# Designing an antibody Fv against a Geomicrobium regulatory protein

The target was a regulatory protein from an unclassified Geomicrobium, or possibly one domain of it.

Target sequence: MNDKPTNIGFGNIVPGERIISIVHADSAPTKRIVQESKERKMCIDATNGRKTRSIILMDSNHVVLSAIHLRRSAIVLAMNKENI

Starting Fv, numbered sequentially along each chain: VH: EVQLQESGPSLVKPSQTLSLTCSVTGDSVDSRTWNWIRKFPGNKLEYMGYISFDDKTKYNPSLESRISITRDTSKNQYYLQLNSVTTEDTATYFCARENRYSGLDYWGQGTTLTVSS VL: QAVVTQESALTTSPGETVTLTCRSSTGAITEDDEINWVQEKPDHLFTGLIGGENIRVPGVPARFSGSLIGDKAALTITGAQTEDEAIYFCALEIGDLWVFGGGTKLTVL

The predicted pose of the binder on its target:
């Protein structure tokens, strides 16, 4: 659906159509997903040192860590109003 | 039920290092964010810093040269280390869980530290 | 450095509605801010009350509610009870770090 670049914070961009899901970062299942992606060297930390607030699962099996809140305005996978 | 318990010395001499432990039951330090806060005489709260589920830490700038927060997930504990203490570090120290919905929702009972020669 | 400001003391009576406020030196508090209200009872008994705008911690009585009023965050106790006598702290998350207000001593007479 979304061929346009999606801002994931701090000027970082991913292709929106390649996002499988975005989830909140604060549960034990997400910790396992992040740890496994790091072991496979498939984890991209795009937080710029800020708290990880969302975890973006890509269709390439990359896991992207973002400081962007999952607010209602950011629920559409292509856009986020916050400039973090 | 989530419970947090601070433990450590009640008296430390100036220039020494304070080391405190927070033991967590009912939740895992592998999730959420875990905080240290202290309360000075006179009812002033000072936020000290956190360690998150993904091992990110951030500290109050006023403490940044002296503070370290770490965790041991196998023991379900997290720790505060404060170097080069002075009498101004005399306070009651609290650990607290941070939940993204409810904020700083569960606190330990606190442990009082006196820094005195 | 950000400063969070609260009333130093308020007095109310059982059954009355009282509102505590929280102001930030960094600007208006909005629904995009992370706000936390905590209660301190003797001896250092801290419990979370309200997260976000109005998310009660499980077990917190329904008489406690959070809101935004103008540029401030507010904690309202509707039908105050004698056991509500405590110190109430507001905290605002700024730059991933919590900044506490000075606390409001609520007396219920």
């Amino acid at each position: 659906m979304n061929d346009k670049p999606t801002n994931i914070g701090f000027g970082n961009i991913v292709p929106g159509e390649r996002i499988i899901s975005i989830v909140h970062a604060d549960s034990a299942p997400t910790k396992r997903i992040v740890q496994e992606s790091k072991e496979r060297k498939m984890c991209i930390d795009a937080t710029n040192g800020r708290k990880t607030r969302s975890i973006i699962l890509m269709d390439s099996n990359h896991v992207v860590l973002s400081a962007i809140h999952l607010r209602r305005s950011a629920i559409v996978l292509a856009m986020n109003k916050e400039n973090i | 039920e989530v419970q947090l318990q601070e433990s450590g010395p009640s008296l430390v001499k100036p220039s020494q290092t304070l080391s405190l432990t927070c033991s967590v039951t009912g939740d895992s330090v592998d999730s959420r964010t875990w905080n240290w806060i202290r309360k000075f005489p006179g009812n002033k709260l000072e936020y000290m810093g956190y360690i998150s589920f993904d091992d990110k830490t951030k500290y109050n700038p006023s403490l940044e040269s002296r503070i370290s927060i770490t965790r041991d997930t196998s023991k379900n504990q997290y720790y505060l280390q404060l170097n080069s203490v002075t009498t101004e570090d005399t306070a009651t120290y609290f650990c607290a869980r941070e939940n993204r919905y409810s904020g700083l929702d569960y606190w330990g009972q606190g442990t009082t530290l006196t820094v005195s020669s | 450095q950000a400063v969070v400001t609260q009333e130093s003391a308020l007095t109310t009576s059982p059954g009355e509605t009282v509102t505590l406020t929280c102001r930030s030196s960094t600007g208006a508090i909005t629904e995009d801010d992370e706000i936390n209200w905590v209660q301190e009872k003797p001896d250092h008994l801290f419990t979370g009350l309200i997260g976000g705008e109005n998310i009660r911690v499980p077990g917190v009585p329904a008489r406690f509610s959070g809101s935004l009023i103008g540029d401030k965050a507010a904690l309202t106790i509707t039908g105050a009870q004698t056991e509500d006598e405590a110190i109430y702290f507001c905290a605002l998350e700024i730059g991933d770090l919590w900044v506490f207000g000075g606390g409001t001593k609520l007396t219920v007479l």

All structures and binding changes here are a model's predictions for each variant, not measurements.

1. The first candidate, VH D30N + VL D96N, gave a large predicted loss against the starting design, our initial reference. VH D30 had formed a salt bridge with target K31, and VL D96 with target R50 and R53. Asparagine keeps aspartate's size without its charge, so lost attraction was a plausible cause, although the candidate could not be placed reliably on the target.

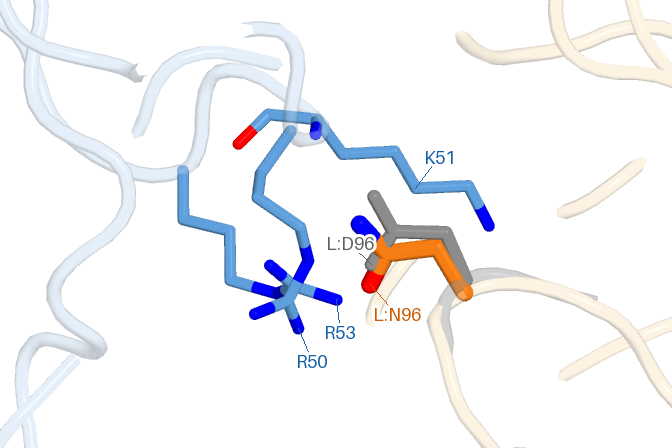
VL D96N is overlaid on the reference pose near target R50, K51 and R53, with the old side chain gray, the new one orange and the target blue. In every panel, a dashed line is a polar contact in that particular model; a bond that most other predictions lack is treated as absent in the text.

2. VH F53W + VH R100E was expected to help. The larger ring at VH 53 kept its contacts with target A25, K31 and T52 and reached I55. VH E100 retained a hydrogen bond to target H24 and added backbone hydrogen bonds with D26 and R71. The charge reversal may have suited this largely basic surface, despite nearby target D26. Both mutations entered the reference.

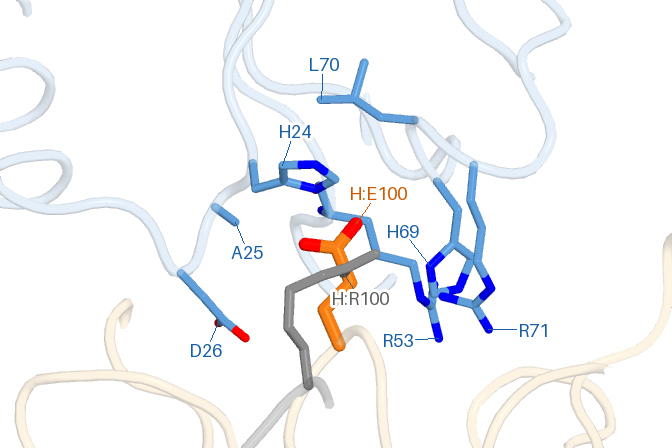
VH R100E is shown with target H24, D26, H69 and R71.

3. For VH W53L + VH E98Q + VH E100D, the predicted effect was negative. Of tryptophan's partners, leucine kept only target A25. Glutamine reduced the salt bridge with target K51 to a hydrogen bond, and the shorter aspartate lost the hydrogen bonds to target H24 and R71. Both reach and charge could have mattered.

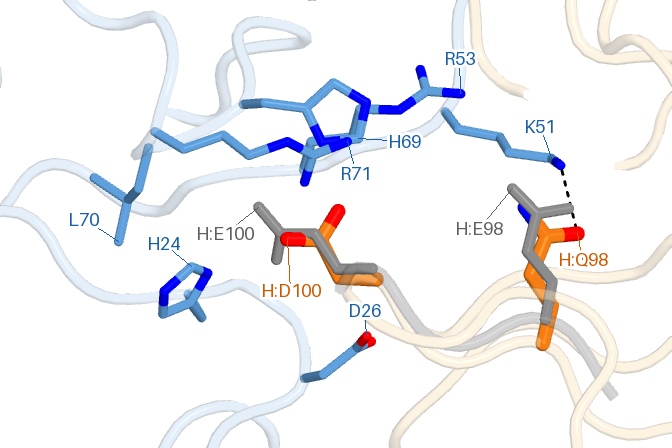
VH E100D + VH E98Q appears beside target H24, D26 and K51.

4. VH Y50F + VH Y101L + VL E34L brought a predicted loss. Phenylalanine still rested against target K51, but VH L101 only grazed target H24, where tyrosine had packed and hydrogen-bonded. VL L34 stayed against target H69 while giving up the hydrogen bond there and the salt bridges to R71 and R72.

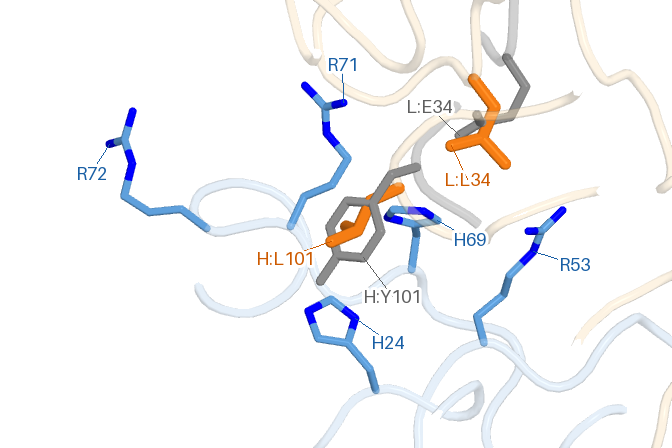
VL E34L + VH Y101L is drawn with target H24, H69, R71 and R72.

5. VH Y50N + VH E98D + VL I55M was expected to hurt. The smaller VH side chains both lost touch with target K51, suggesting that this lysine favored an aromatic neighbor and an acid long enough to reach it. VL 55 made no lasting target contact before or after.

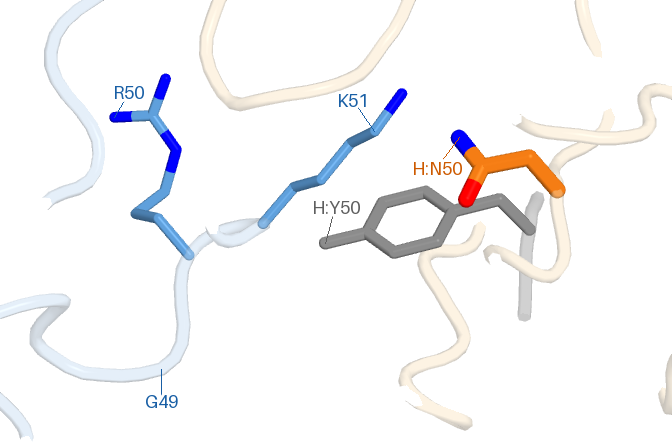
VH Y50N is shown near target G49, R50 and K51.

6. With VH Y50S + VH Y101W + VL G95S came a predicted loss. Tryptophan preserved the hydrogen bond to target H24 and added packing against R71, while VL 95 remained marginal. VH S50, however, scarcely reached target K51, making the missing ring a plausible culprit.

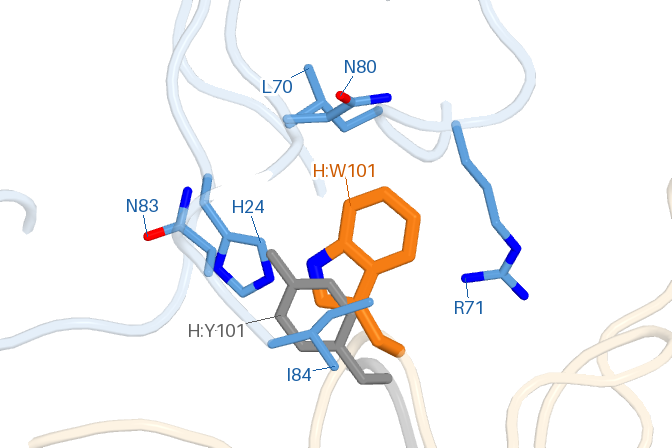
VH Y101W appears with target H24, L70 and R71.

7. VH W53F + VL E31N + VL E34L left predicted binding about level, and the reference stayed. Phenylalanine lost packing against target K31 and I55, leucine lost the salt bridges to target R71 and R72, and VL 31 remained peripheral. New packing of VH R32 against target D26 hardly explained this tolerance. The result hinted that VL E34L was not the main problem in candidate 4.

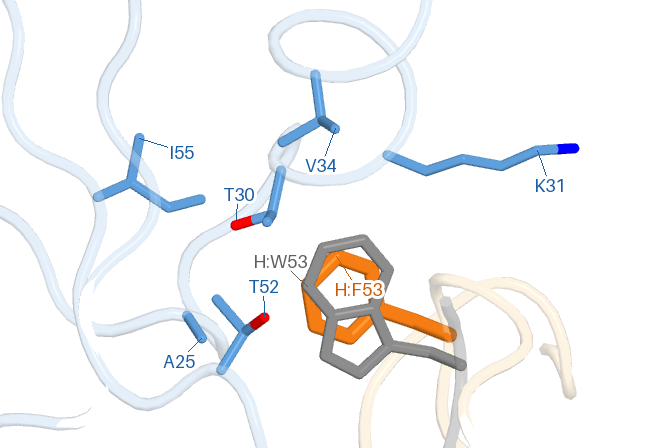
VH W53F is drawn among target A25, K31, T52 and I55.

8. The predicted effect of VH D30N + VH D54G + VL D96G was strongly negative. In the reference, these aspartates had engaged target K31, T52 and the R50, K51 and R53 cluster, respectively. Removing their charges probably weakened attraction, but no dependable structure emerged to show the new contacts.

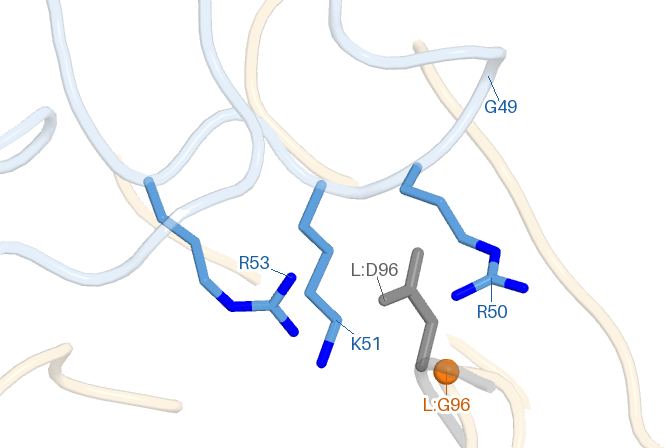
VL D96G is overlaid on the reference pose beside target R50, K51 and R53.

9. VH R32K + VH K56Q + VL G95D produced a predicted loss. VH K32 gained a backbone hydrogen bond with target D26, and VL D95 a salt bridge with target R50. Glutamine, though, gave up the bonds to target D45 and T52, and VH W53 and D54 also lost their hold on target T52. That wider loosening may have outweighed the additions.

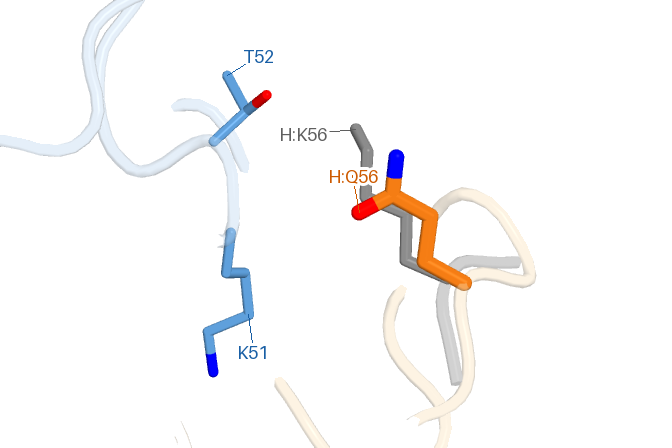
VH K56Q is shown near target K51 and T52, with the old binder overlaid on the new pose.

10. VL E31D + VL G95R + VL D96T was expected to hurt. Threonine still lay against target R50 and K51 but lost the R53 salt bridge and the hydrogen bonds with K51. VL R95 found no stable partner, and VL 31 still only brushed target R72. Making this loop more positive probably suited its basic neighbors poorly.

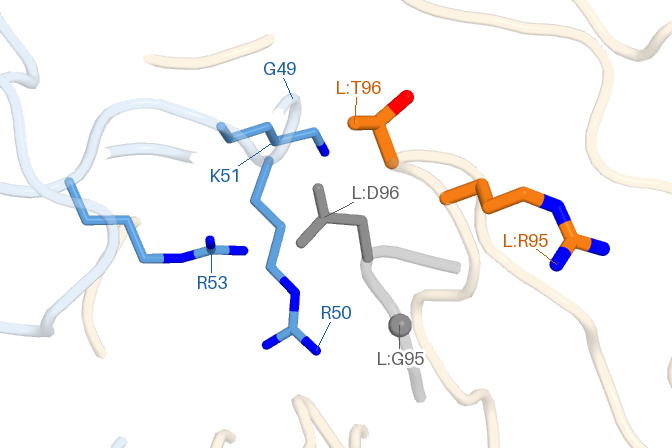
VL D96T + VL G95R appears with target R50, K51 and R53.

11. VH D54Y + VH Y101W + VL W98R led to a large predicted loss. The original residues had hydrogen-bonded to target T52, hydrogen-bonded to H24 and grazed K51, respectively. Extra bulk at VH 54 or positive charge near target K51 might have been responsible, but the new complex was too uncertain to tell.

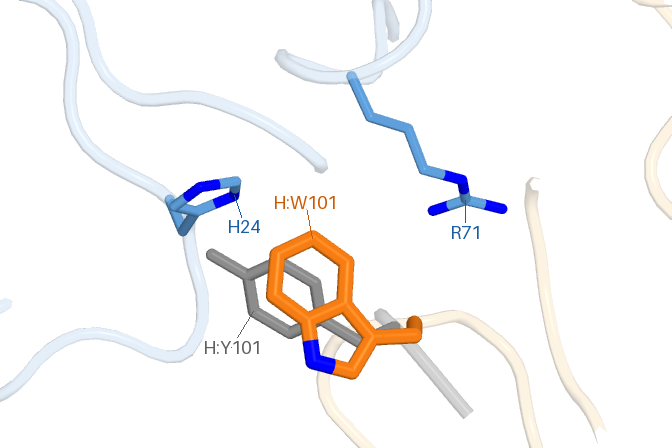
VH Y101W is overlaid on the reference pose near target H24 and R71.

12. For VH N99T + VL E53G + VL G95E, the predicted effect was positive. The new residues only skimmed target D26, R71 and R50, respectively, and VH E100 lost its hydrogen bonds to target H24 and R71. An acid near target R50 may have been useful, but the contacts did not explain the gain. This candidate became the reference.

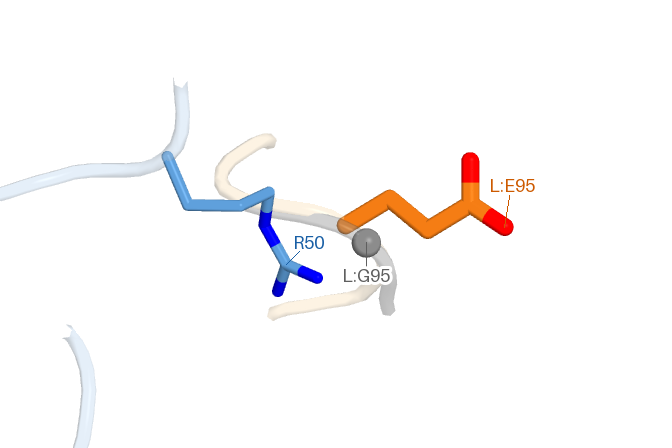
VL G95E is drawn beside target R50.

13. VH W53I + VH E100H + VL D96E was expected to hurt considerably. Isoleucine surrendered the ring's broad packing across target A25, K31, V34, T52 and I55. Histidine hydrogen-bonded to target D26 but lacked the salt bridge to target R71 that VH E100 made in this reference. VL E96 kept the bridge to target R53, so the VH mutations seemed the likelier causes.

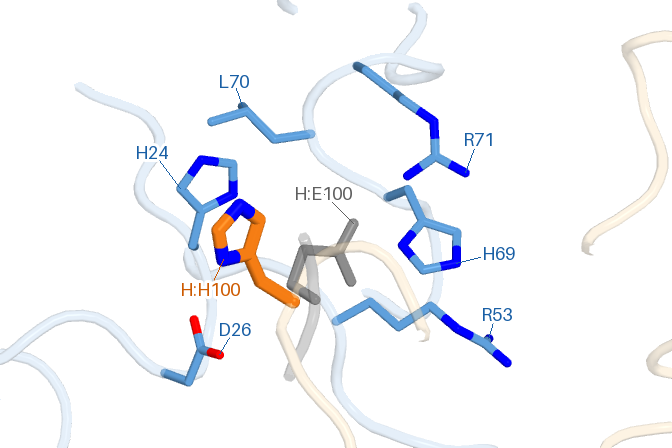
VH E100H is shown with target H24, D26, H69 and R71.

14. VH R32K + VH K56D + VH Y101E yielded a predicted gain. VH K32 stayed against target D26, and VH E101 preserved tyrosine's packing and hydrogen bond with target H24. VH D56 abandoned lysine's bonds to target D45, T47, R50 and T52, while VH T33 newly engaged target K51 and VH W53 reached target T30. These contacts and a more negative binder surface may have more than compensated. All three mutations were carried into the reference.

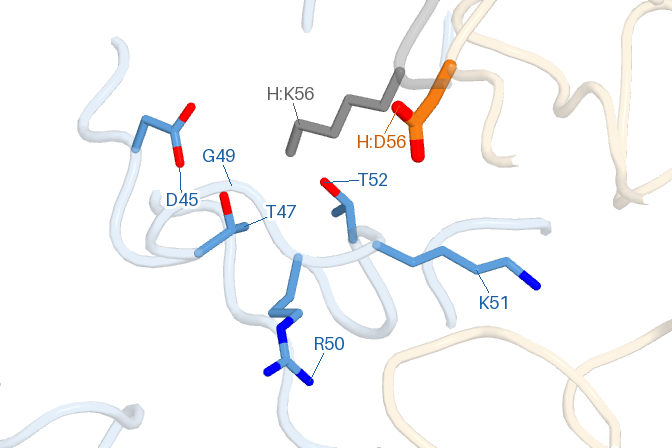
VH K56D appears near target D45, T47, R50, K51 and T52.

15. VL D32L + VL E34G + VL D96N had a strongly negative predicted effect. VL D32 had made a backbone hydrogen bond to target R72, VL E34 had paired with target R71 and R72, and VL D96 with target R53. No trustworthy pose was obtained, but stripping acids from beside both basic patches was a likely explanation.

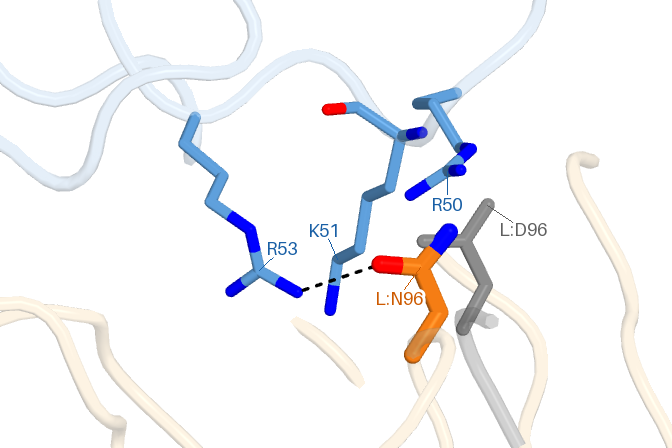
VL D96N is drawn with target R50, K51 and R53.

16. VH Y50W + VH D56E + VL E95S registered a predicted loss. Tryptophan still lay against target K51 and VH 56 remained peripheral, but serine gave up glutamate's packing against target R50. VH W53 also lost contact with target T52, and VH K58 with target G49, perhaps because the larger side chains shifted their loop.

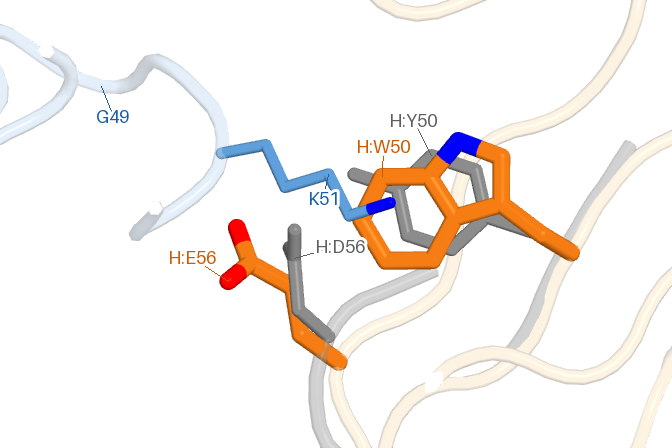
VH Y50W + VH D56E is shown beside target G49 and K51.

17. VH D30N + VH Y50R was expected to hurt. Asparagine exchanged the salt bridge with target K31 for a hydrogen bond, and arginine placed a positive charge against target K51. Repulsion there might explain why VL E95 and D96 lost packing against target R50 and K51, respectively.

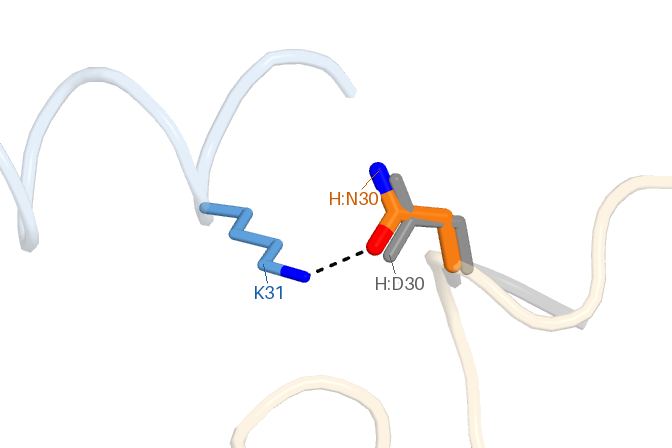
VH D30N appears next to target K31.

18. For VH E98D + VH E100F + VH E101M, the predicted effect was negative. Phenylalanine packed widely, including against target A25, K51 and T52, but lost the hydrogen bond to H69. Aspartate lost the salt bridge to target K51, although VL E93 picked one up, and methionine lost the hydrogen bond to target H24. Added nonpolar contact apparently did not make up the difference.

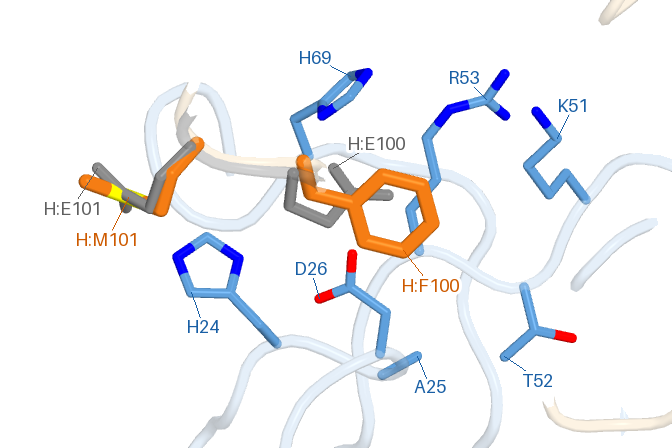
VH E100F + VH E101M is drawn with target H24, D26, K51, R53 and H69.

The best design was candidate 14, a large predicted gain over the start, with an interface modelled at moderate confidence. It carried VH R32K + F53W + K56D + N99T + R100E + Y101E and VL E53G + G95E.

Final sequence: VH: EVQLQESGPSLVKPSQTLSLTCSVTGDSVDSKTWNWIRKFPGNKLEYMGYISWDDDTKYNPSLESRISITRDTSKNQYYLQLNSVTTEDTATYFCARETEESGLDYWGQGTTLTVSS VL: QAVVTQESALTTSPGETVTLTCRSSTGAITEDDEINWVQEKPDHLFTGLIGGGNIRVPGVPARFSGSLIGDKAALTITGAQTEDEAIYFCALEIEDLWVFGGGTKLTVL

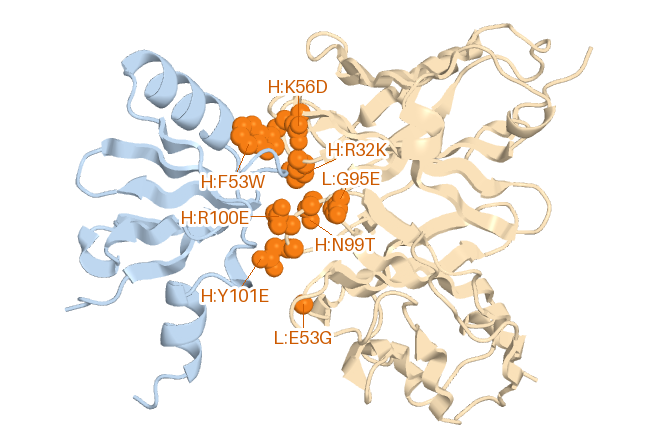
The final complex shows the target in pale blue and the binder in pale orange, with side chains that differ from the start as orange spheres.

The predictions favored an acidic binder facing the target's lysines and arginines, although mutations always came in groups, so individual roles remain inferences. VH D30 paired with target K31, VH E98 with target K51, and VL E93 and D96 with target R53. Every candidate that replaced VH D30, VH E98 or VL D96 showed a predicted loss, even those that substituted the other acid. VL E34 paired with target R71 and R72, but leucine was tolerated there in one combination.

Beside these charges, the predictions favored tyrosine at VH 50 against target K51 and an aromatic ring at VH 53 over target A25 and T52, where tryptophan packed most broadly. Glutamates at VH 100 and 101 suited the region around target H24 and H69. The things to avoid, on these predictions, were removing several interface acids together, adding positive charge near target R50 and K51, trading the rings at VH 50 and 53 for smaller nonaromatic side chains, and leaving VH 101 unable to hydrogen-bond to target H24.